Biochemist: A lone tryptophan, set in a helix, marks this site on an alpha/beta hydrolase from Lacticaseibacillus.

The target sequence is: MAQQLNLYYDDIHQLALDLYAPRGAAKAGIIMIHGGGWFRGDKRKEADWAKRLNDRDFFVIAPNYRENTAGHWPAPLVDMDRLWTWIQKRDLPFNKRAIAAVGGSAGGNMAVEMAIKYGIPAVSSVAF

The starting minibinder, 63 residues long, is: GQTVTDRFKEEEEFEEAYEEIKNSPYVISYSIRRDKDEVDGEPVIDLTYRLKPGASDKIPIRR

Modelled complex:
């Protein structure tokens, strides 16, 4: 399987994620958090980066989260808690102890928050 | 309900998922589209399906 698109991790707020699987066994997982924007369809922009990570044998999880129109701070942090719970509960094809968060702009802030809360590595373009 | 798309590059993997979706009590409707991946240009098979409300956890993560 190459991709599984628009799978809900929160039914109440209709929060979806896309999954991108590498061809072989995944050596780790990456939560790739978009920086937001006025395009909901720009998950396809993440597809290019997700495929680059797949080429390095990473399993990629690309979530949406509540933005200004759907919720206010700290709603995005609550959404990441729900995502984390979903990741821990679902049968995902990688070692869940080997997972990192990646993001730029607002997504970078979220990646750093997840790193602090869950003790996972993060890469953020905002944190240069 | 939500609409999910499973994208496959391998016919055998598609057929396995298609049988599951076709027989699922949680699926309202489904469709199949053969396309090209917009990033790498490779042939893909898109299985798109709509789920009953609250059924997102009834669909397995594809391996």
């Amino acid at each position: 399987m190459a991709q599984q698109l628009n799978l809900y991790y929160d039914d109440i707020h209709q929060l979806a994620l896309d999954l991108y699987a590498p061809r072989g066994a995944a050596k780790a997982g990456i939560i790739m958090i978009h920086g937001g924007g006025w395009f909901r369809g720009d998950k396809r922009k993440e597809a290019d980066w997700a495929k680059r990570l797949n080429d390095r044998d990473f399993f990629v999880i690309a979530p949406n989260y509540r933005e200004n129109t759907a919720g206010h701070w700290p709603a995005p942090l609550v959404d990441m808690d729900r995502l984390w719970t979903w990741i821990q509960k679902r049968d995902l094809p990688f070692n869940k102890r080997a997972i990192a968060a990646v993001g730029g702009s607002a997504g970078g802030n979220m990646a750093v928050e997840m790193a602090i809360k869950y003790g996972i590595p993060a890469v953020s373009s905002v944190a240069f | 309900g939500q609409t999910v798309t499973d994208r496959f590059k391998e016919e055998e993997e598609f057929e396995e998922a298609y049988e599951e979706i076709k027989n699922s009590p949680y699926v309202i409707s489904y469709s199949i589209r053969r396309d090209k991946d917009e990033v790498d240009g490779e042939p893909v098979i898109d299985l798109t399906y709509r789920l009953k409300p609250g059924a997102s956890d009834k669909i397995p993560i594809r391996r």

Structural biologist: Nothing here comes from an assay; the structures and all effects on binding are a model's predictions. Each mutant is built on the current lead, initially the starting design, and compared with it.

Biochemist: What does Q2I do in the binder's opening loop?

Structural biologist: It is predicted to impair binding greatly. Isoleucine lies against target Tyr8 just as glutamine does, so the cost may lie in losing the polar amide.

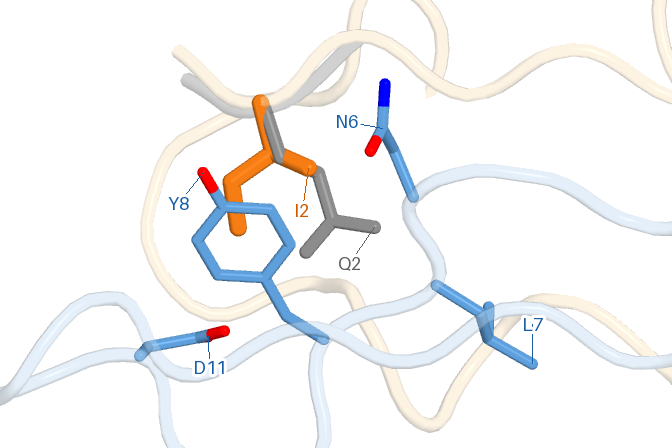
Q2I near target Tyr8, with the old side chain gray, the new one orange and target residues blue. Dashes in these pictures mark polar contacts in a single prediction; the description keeps to bonds found in a majority of the models.

Biochemist: And R62L, in the tail?

Structural biologist: Predicted binding is reduced. Arginine's backbone hydrogen bond to target Gln4 disappears, and leucine only grazes target Ala2, Gln4 and Ala21. New contacts elsewhere apparently do not compensate.

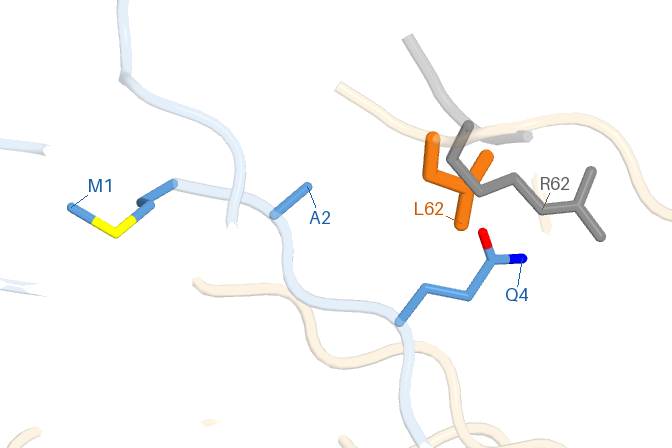
R62L with target Met1, Ala2 and Gln4.

Biochemist: What about R62H?

Structural biologist: It too comes out behind in the prediction. Histidine brushes target Met1 and Gln4 and loses the same bond, suggesting that arginine helps position the tail's backbone.

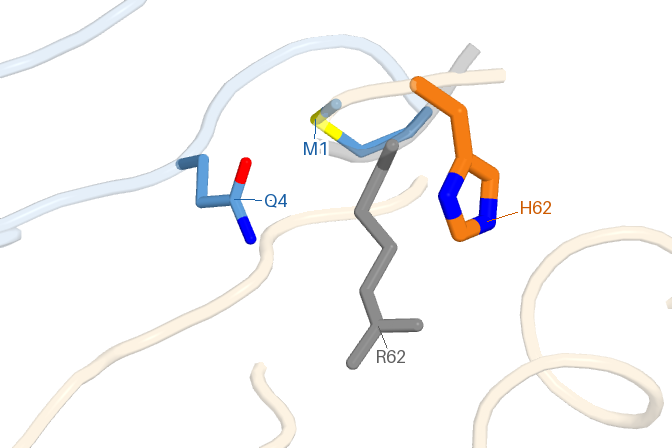
R62H with target Met1 and Gln4.

Biochemist: How does Q2M fare?

Structural biologist: It is computed to be unfavorable. Methionine keeps glutamine's contact with target Tyr8 and is similarly flexible, which again points to the missing amide.

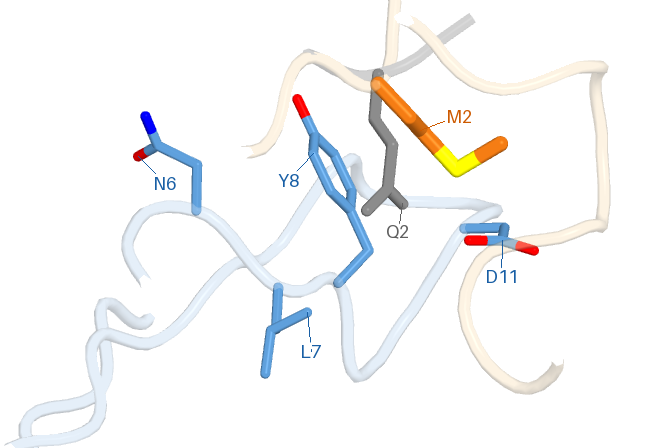
Q2M with target Asn6, Leu7 and Tyr8.

Biochemist: What happens with D6E, in the first strand?

Structural biologist: Predicted binding is sharply reduced. Glutamate still touches target Gln4 but loses aspartate's hydrogen bond to it, perhaps by being one carbon too long. The salt bridge from binder Asp40 to target Lys51 also goes.

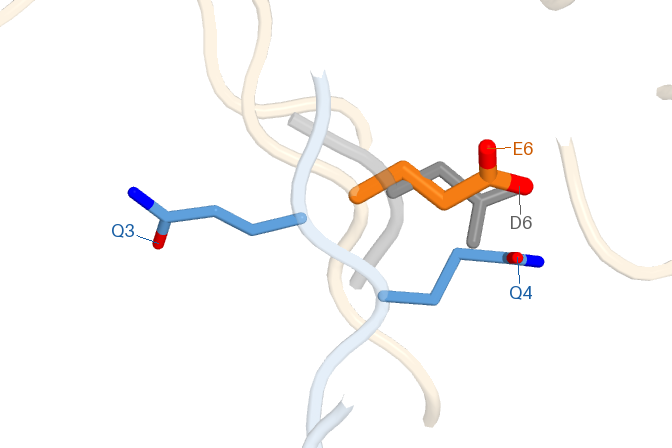
D6E with target Gln3 and Gln4.

Biochemist: And V39D, in the loop after the second strand?

Structural biologist: This mutant comes out far behind in the prediction. Valine rests against Ala47, Asp48 and Lys51 on a target helix. Aspartate might be repelled by that Asp48, but the mutant cannot be placed reliably, so its contacts are unknown.

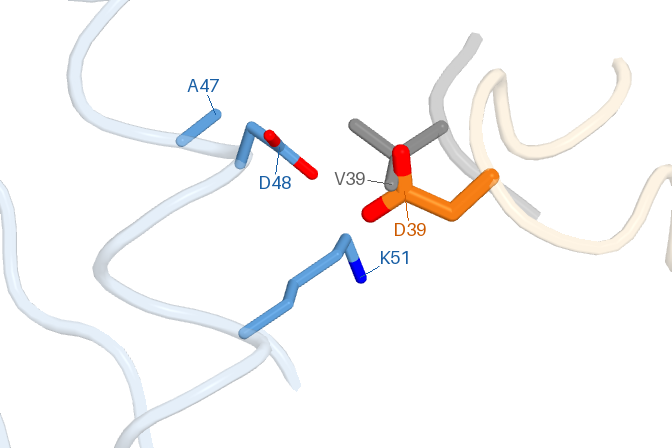
V39D laid onto the current lead's pose, with target Ala47, Asp48 and Lys51.

Biochemist: What does S56Y do in the tail?

Structural biologist: Predicted binding is essentially unchanged. Serine only skims the target, whereas tyrosine settles against its Tyr8, Tyr9 and Asp11. The added contact brings no evident benefit, and serine stays.

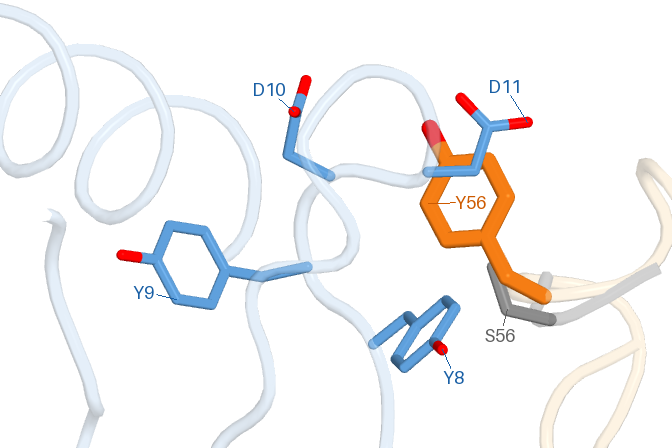
S56Y with target Tyr8, Tyr9 and Asp11.

Biochemist: How about D6V?

Structural biologist: It is computed to be strongly unfavorable, and no trustworthy pose emerges. Valine's side chain cannot make aspartate's hydrogen bond to target Gln4, so, taken with D6E, that bond appears important.

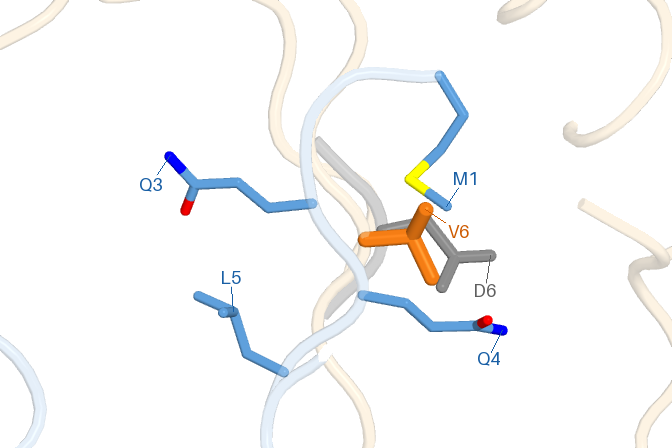
D6V laid onto the current lead's pose, with target Gln3, Gln4 and Leu5.

Biochemist: And I61V, in the tail?

Structural biologist: It comes out about level in the prediction and is not kept. Isoleucine nestles among target Leu19, Trp86, Arg90 and Leu92. The smaller valine loses the arginine contact but still reaches the hydrophobic residues, which seems sufficient.

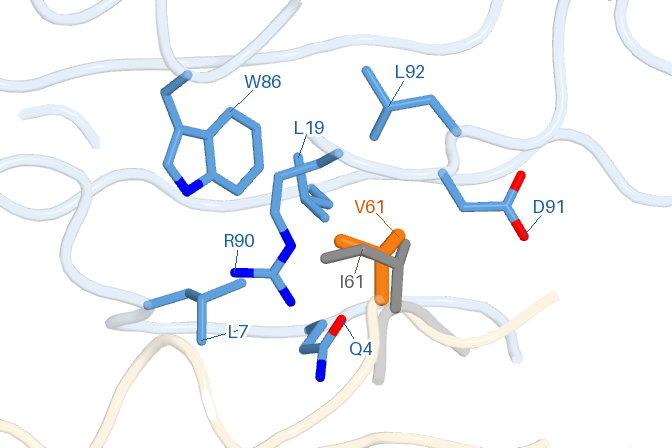
I61V with target Leu19, Trp86, Arg90 and Leu92.

Biochemist: What follows from the loop replacement D40K?

Structural biologist: It is predicted to impair binding severely. Aspartate forms a salt bridge with target Lys51, and reversing the charge plausibly turns attraction into repulsion, though the mutant's placement is too uncertain to show this.

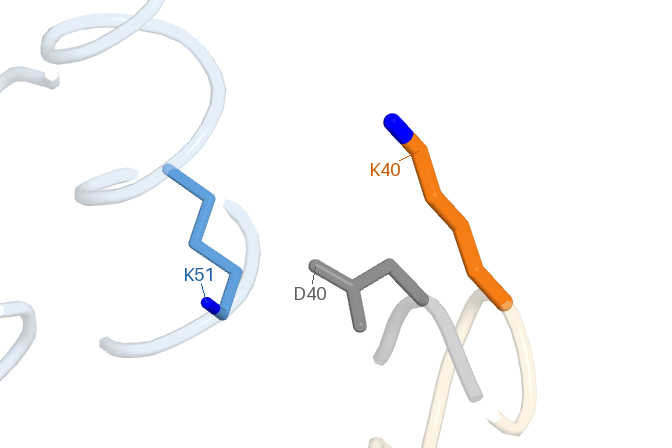
D40K laid onto the current lead's pose, with target Lys51.

Biochemist: And T3I, in the first strand?

Structural biologist: The replacement is computed to be roughly neutral. Either side chain hardly reaches target Leu5 and Asn6, which may explain the indifference. The starting design remains the current lead.

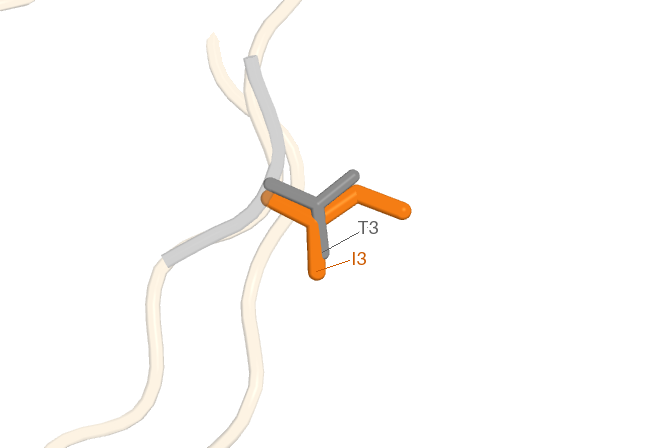
T3I, with no target residue close enough to draw.

Biochemist: What does Q2N do?

Structural biologist: Predicted binding is improved, and this mutant becomes the current lead. Asparagine keeps the contact with target Tyr8 and adds hydrogen bonds to the target backbone at Asn6 and Tyr8. Binder Thr3 also gains a backbone hydrogen bond to target Asn6. The shorter side chain seems to position the amide better, while isoleucine and methionine have none to offer.

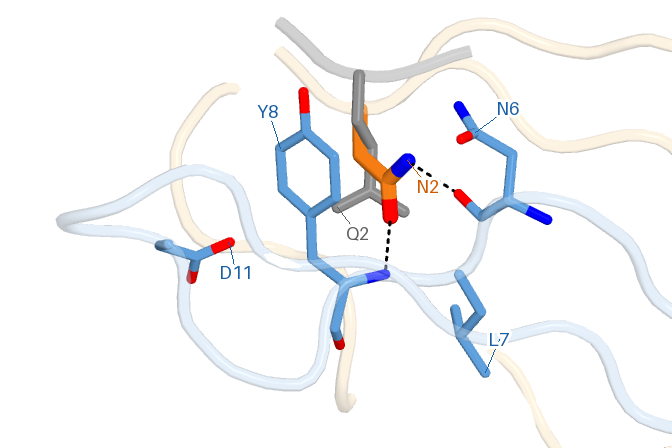
Q2N with target Asn6, Leu7 and Tyr8.

Biochemist: How does S56Q fare on that background?

Structural biologist: It falls far behind in the prediction. In the current lead, serine hydrogen-bonds to target Asp11. Glutamine instead lies against target Leu7 and Tyr8 and bonds to the latter's backbone. Meanwhile binder Asn2 stops packing against target Tyr8, and binder Ile61 leaves target Trp86, so the rearrangement may cost more than it gains.

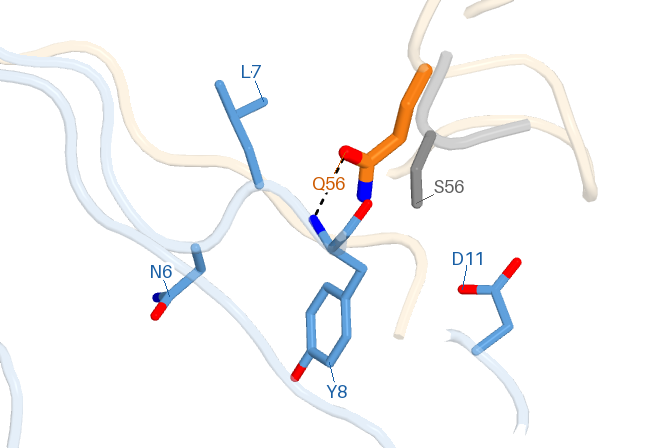
S56Q with target Leu7, Tyr8 and Asp11.

Biochemist: And R63L, at the binder's C-terminus?

Structural biologist: It is predicted to impair binding. Arginine forms a salt bridge with target Asp91 and leans on target Pro93. Leucine moves to the target's Met1, Gln3, Leu19, Ala21 and Phe59, but this largely hydrophobic contact apparently cannot replace the charge pair.

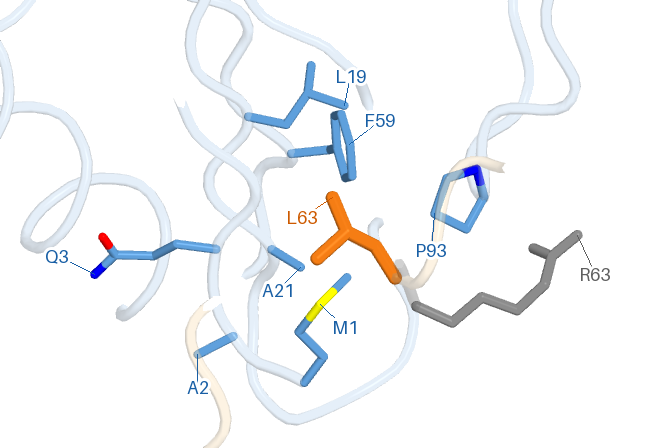
R63L with target Met1, Leu19, Ala21, Phe59 and Pro93.

Biochemist: What about K9W, in the loop after the first strand?

Structural biologist: It comes out ahead in the prediction and joins Q2N in the current lead. Lysine touches target Met1 but sits near the like-charged target Lys51. Tryptophan spreads over target Met1, Ala2 and Gln3, and makes a backbone-to-backbone hydrogen bond with that methionine. Relieved repulsion and broader packing probably both contribute.

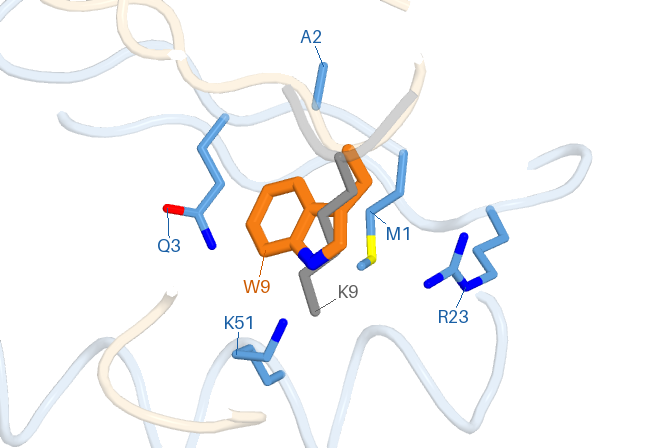
K9W with target Met1, Ala2, Gln3 and Lys51.

Biochemist: What does A55Y do in the tail?

Structural biologist: Predicted binding is greatly reduced. Alanine only grazes target Asp11, and tyrosine finds no stable partner, so local contacts do not explain it. The effect may be indirect: binder Asn2 and Thr3 lose hydrogen bonds to target Asn6, as does binder Tyr49 to target Gln4.

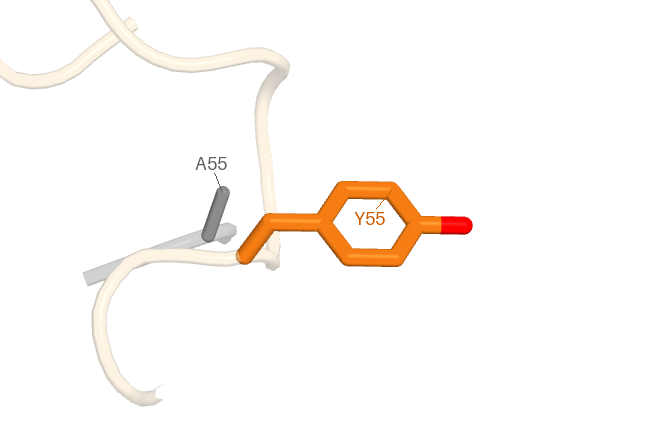
A55Y, with no target residue close enough to draw.

Biochemist: And R7H, in the first strand?

Structural biologist: It is computed to be unfavorable. Histidine keeps arginine's backbone pairing with target Gln3 and adds packing against target Gln3 and Leu5. However, binder Val39 and Asp40 lose their hold on target Lys51, salt bridge included, which may outweigh the gain.

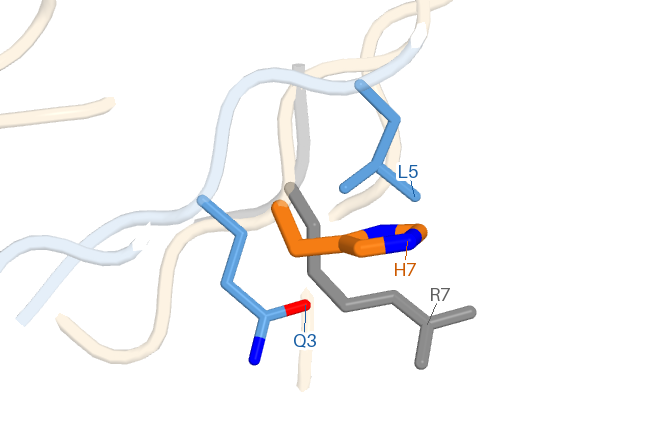
R7H with target Gln3 and Leu5.

Biochemist: Which design is best overall?

Structural biologist: The one carrying Q2N and K9W, which comes out far ahead of the start in the prediction and has a confidently modelled interface. Its sequence is: GNTVTDRFWEEEEFEEAYEEIKNSPYVISYSIRRDKDEVDGEPVIDLTYRLKPGASDKIPIRR

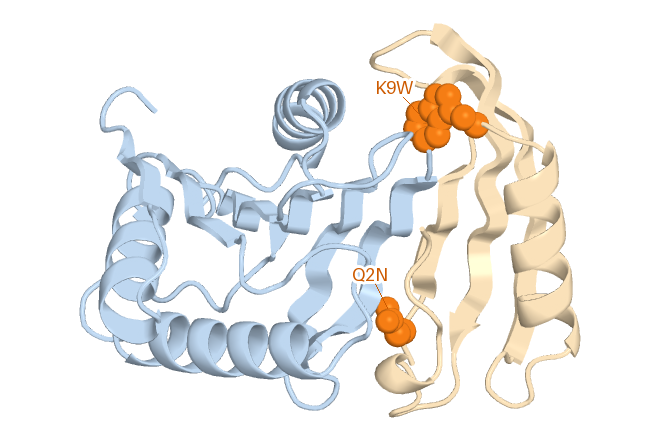
The final complex, with the target pale blue, the binder pale orange and the Q2N and K9W side chains as orange spheres.

Biochemist: So what does this target want from a binder?

Structural biologist: The predictions favor a strand paired with the target's N-terminal strand through the backbone of binder Thr5 and Arg7. Around that pairing they favor a short amide at binder position 2, aspartate at 6 for target Gln4, and a large uncharged aromatic at 9. Facing target Lys51, they prefer a small hydrophobic residue at binder position 39 and an acid at 40. In the binder's tail, isoleucine or valine at 61 suits the patch around target Trp86, with arginines at 62 and 63.

They disfavor hydrophobic replacements at the binder's polar anchors, an acid at 39, a positive charge at 40, tyrosine at 55, glutamine at 56 and histidine at 7. Extra packing tends not to help predicted binding when it costs existing hydrogen bonds or salt bridges.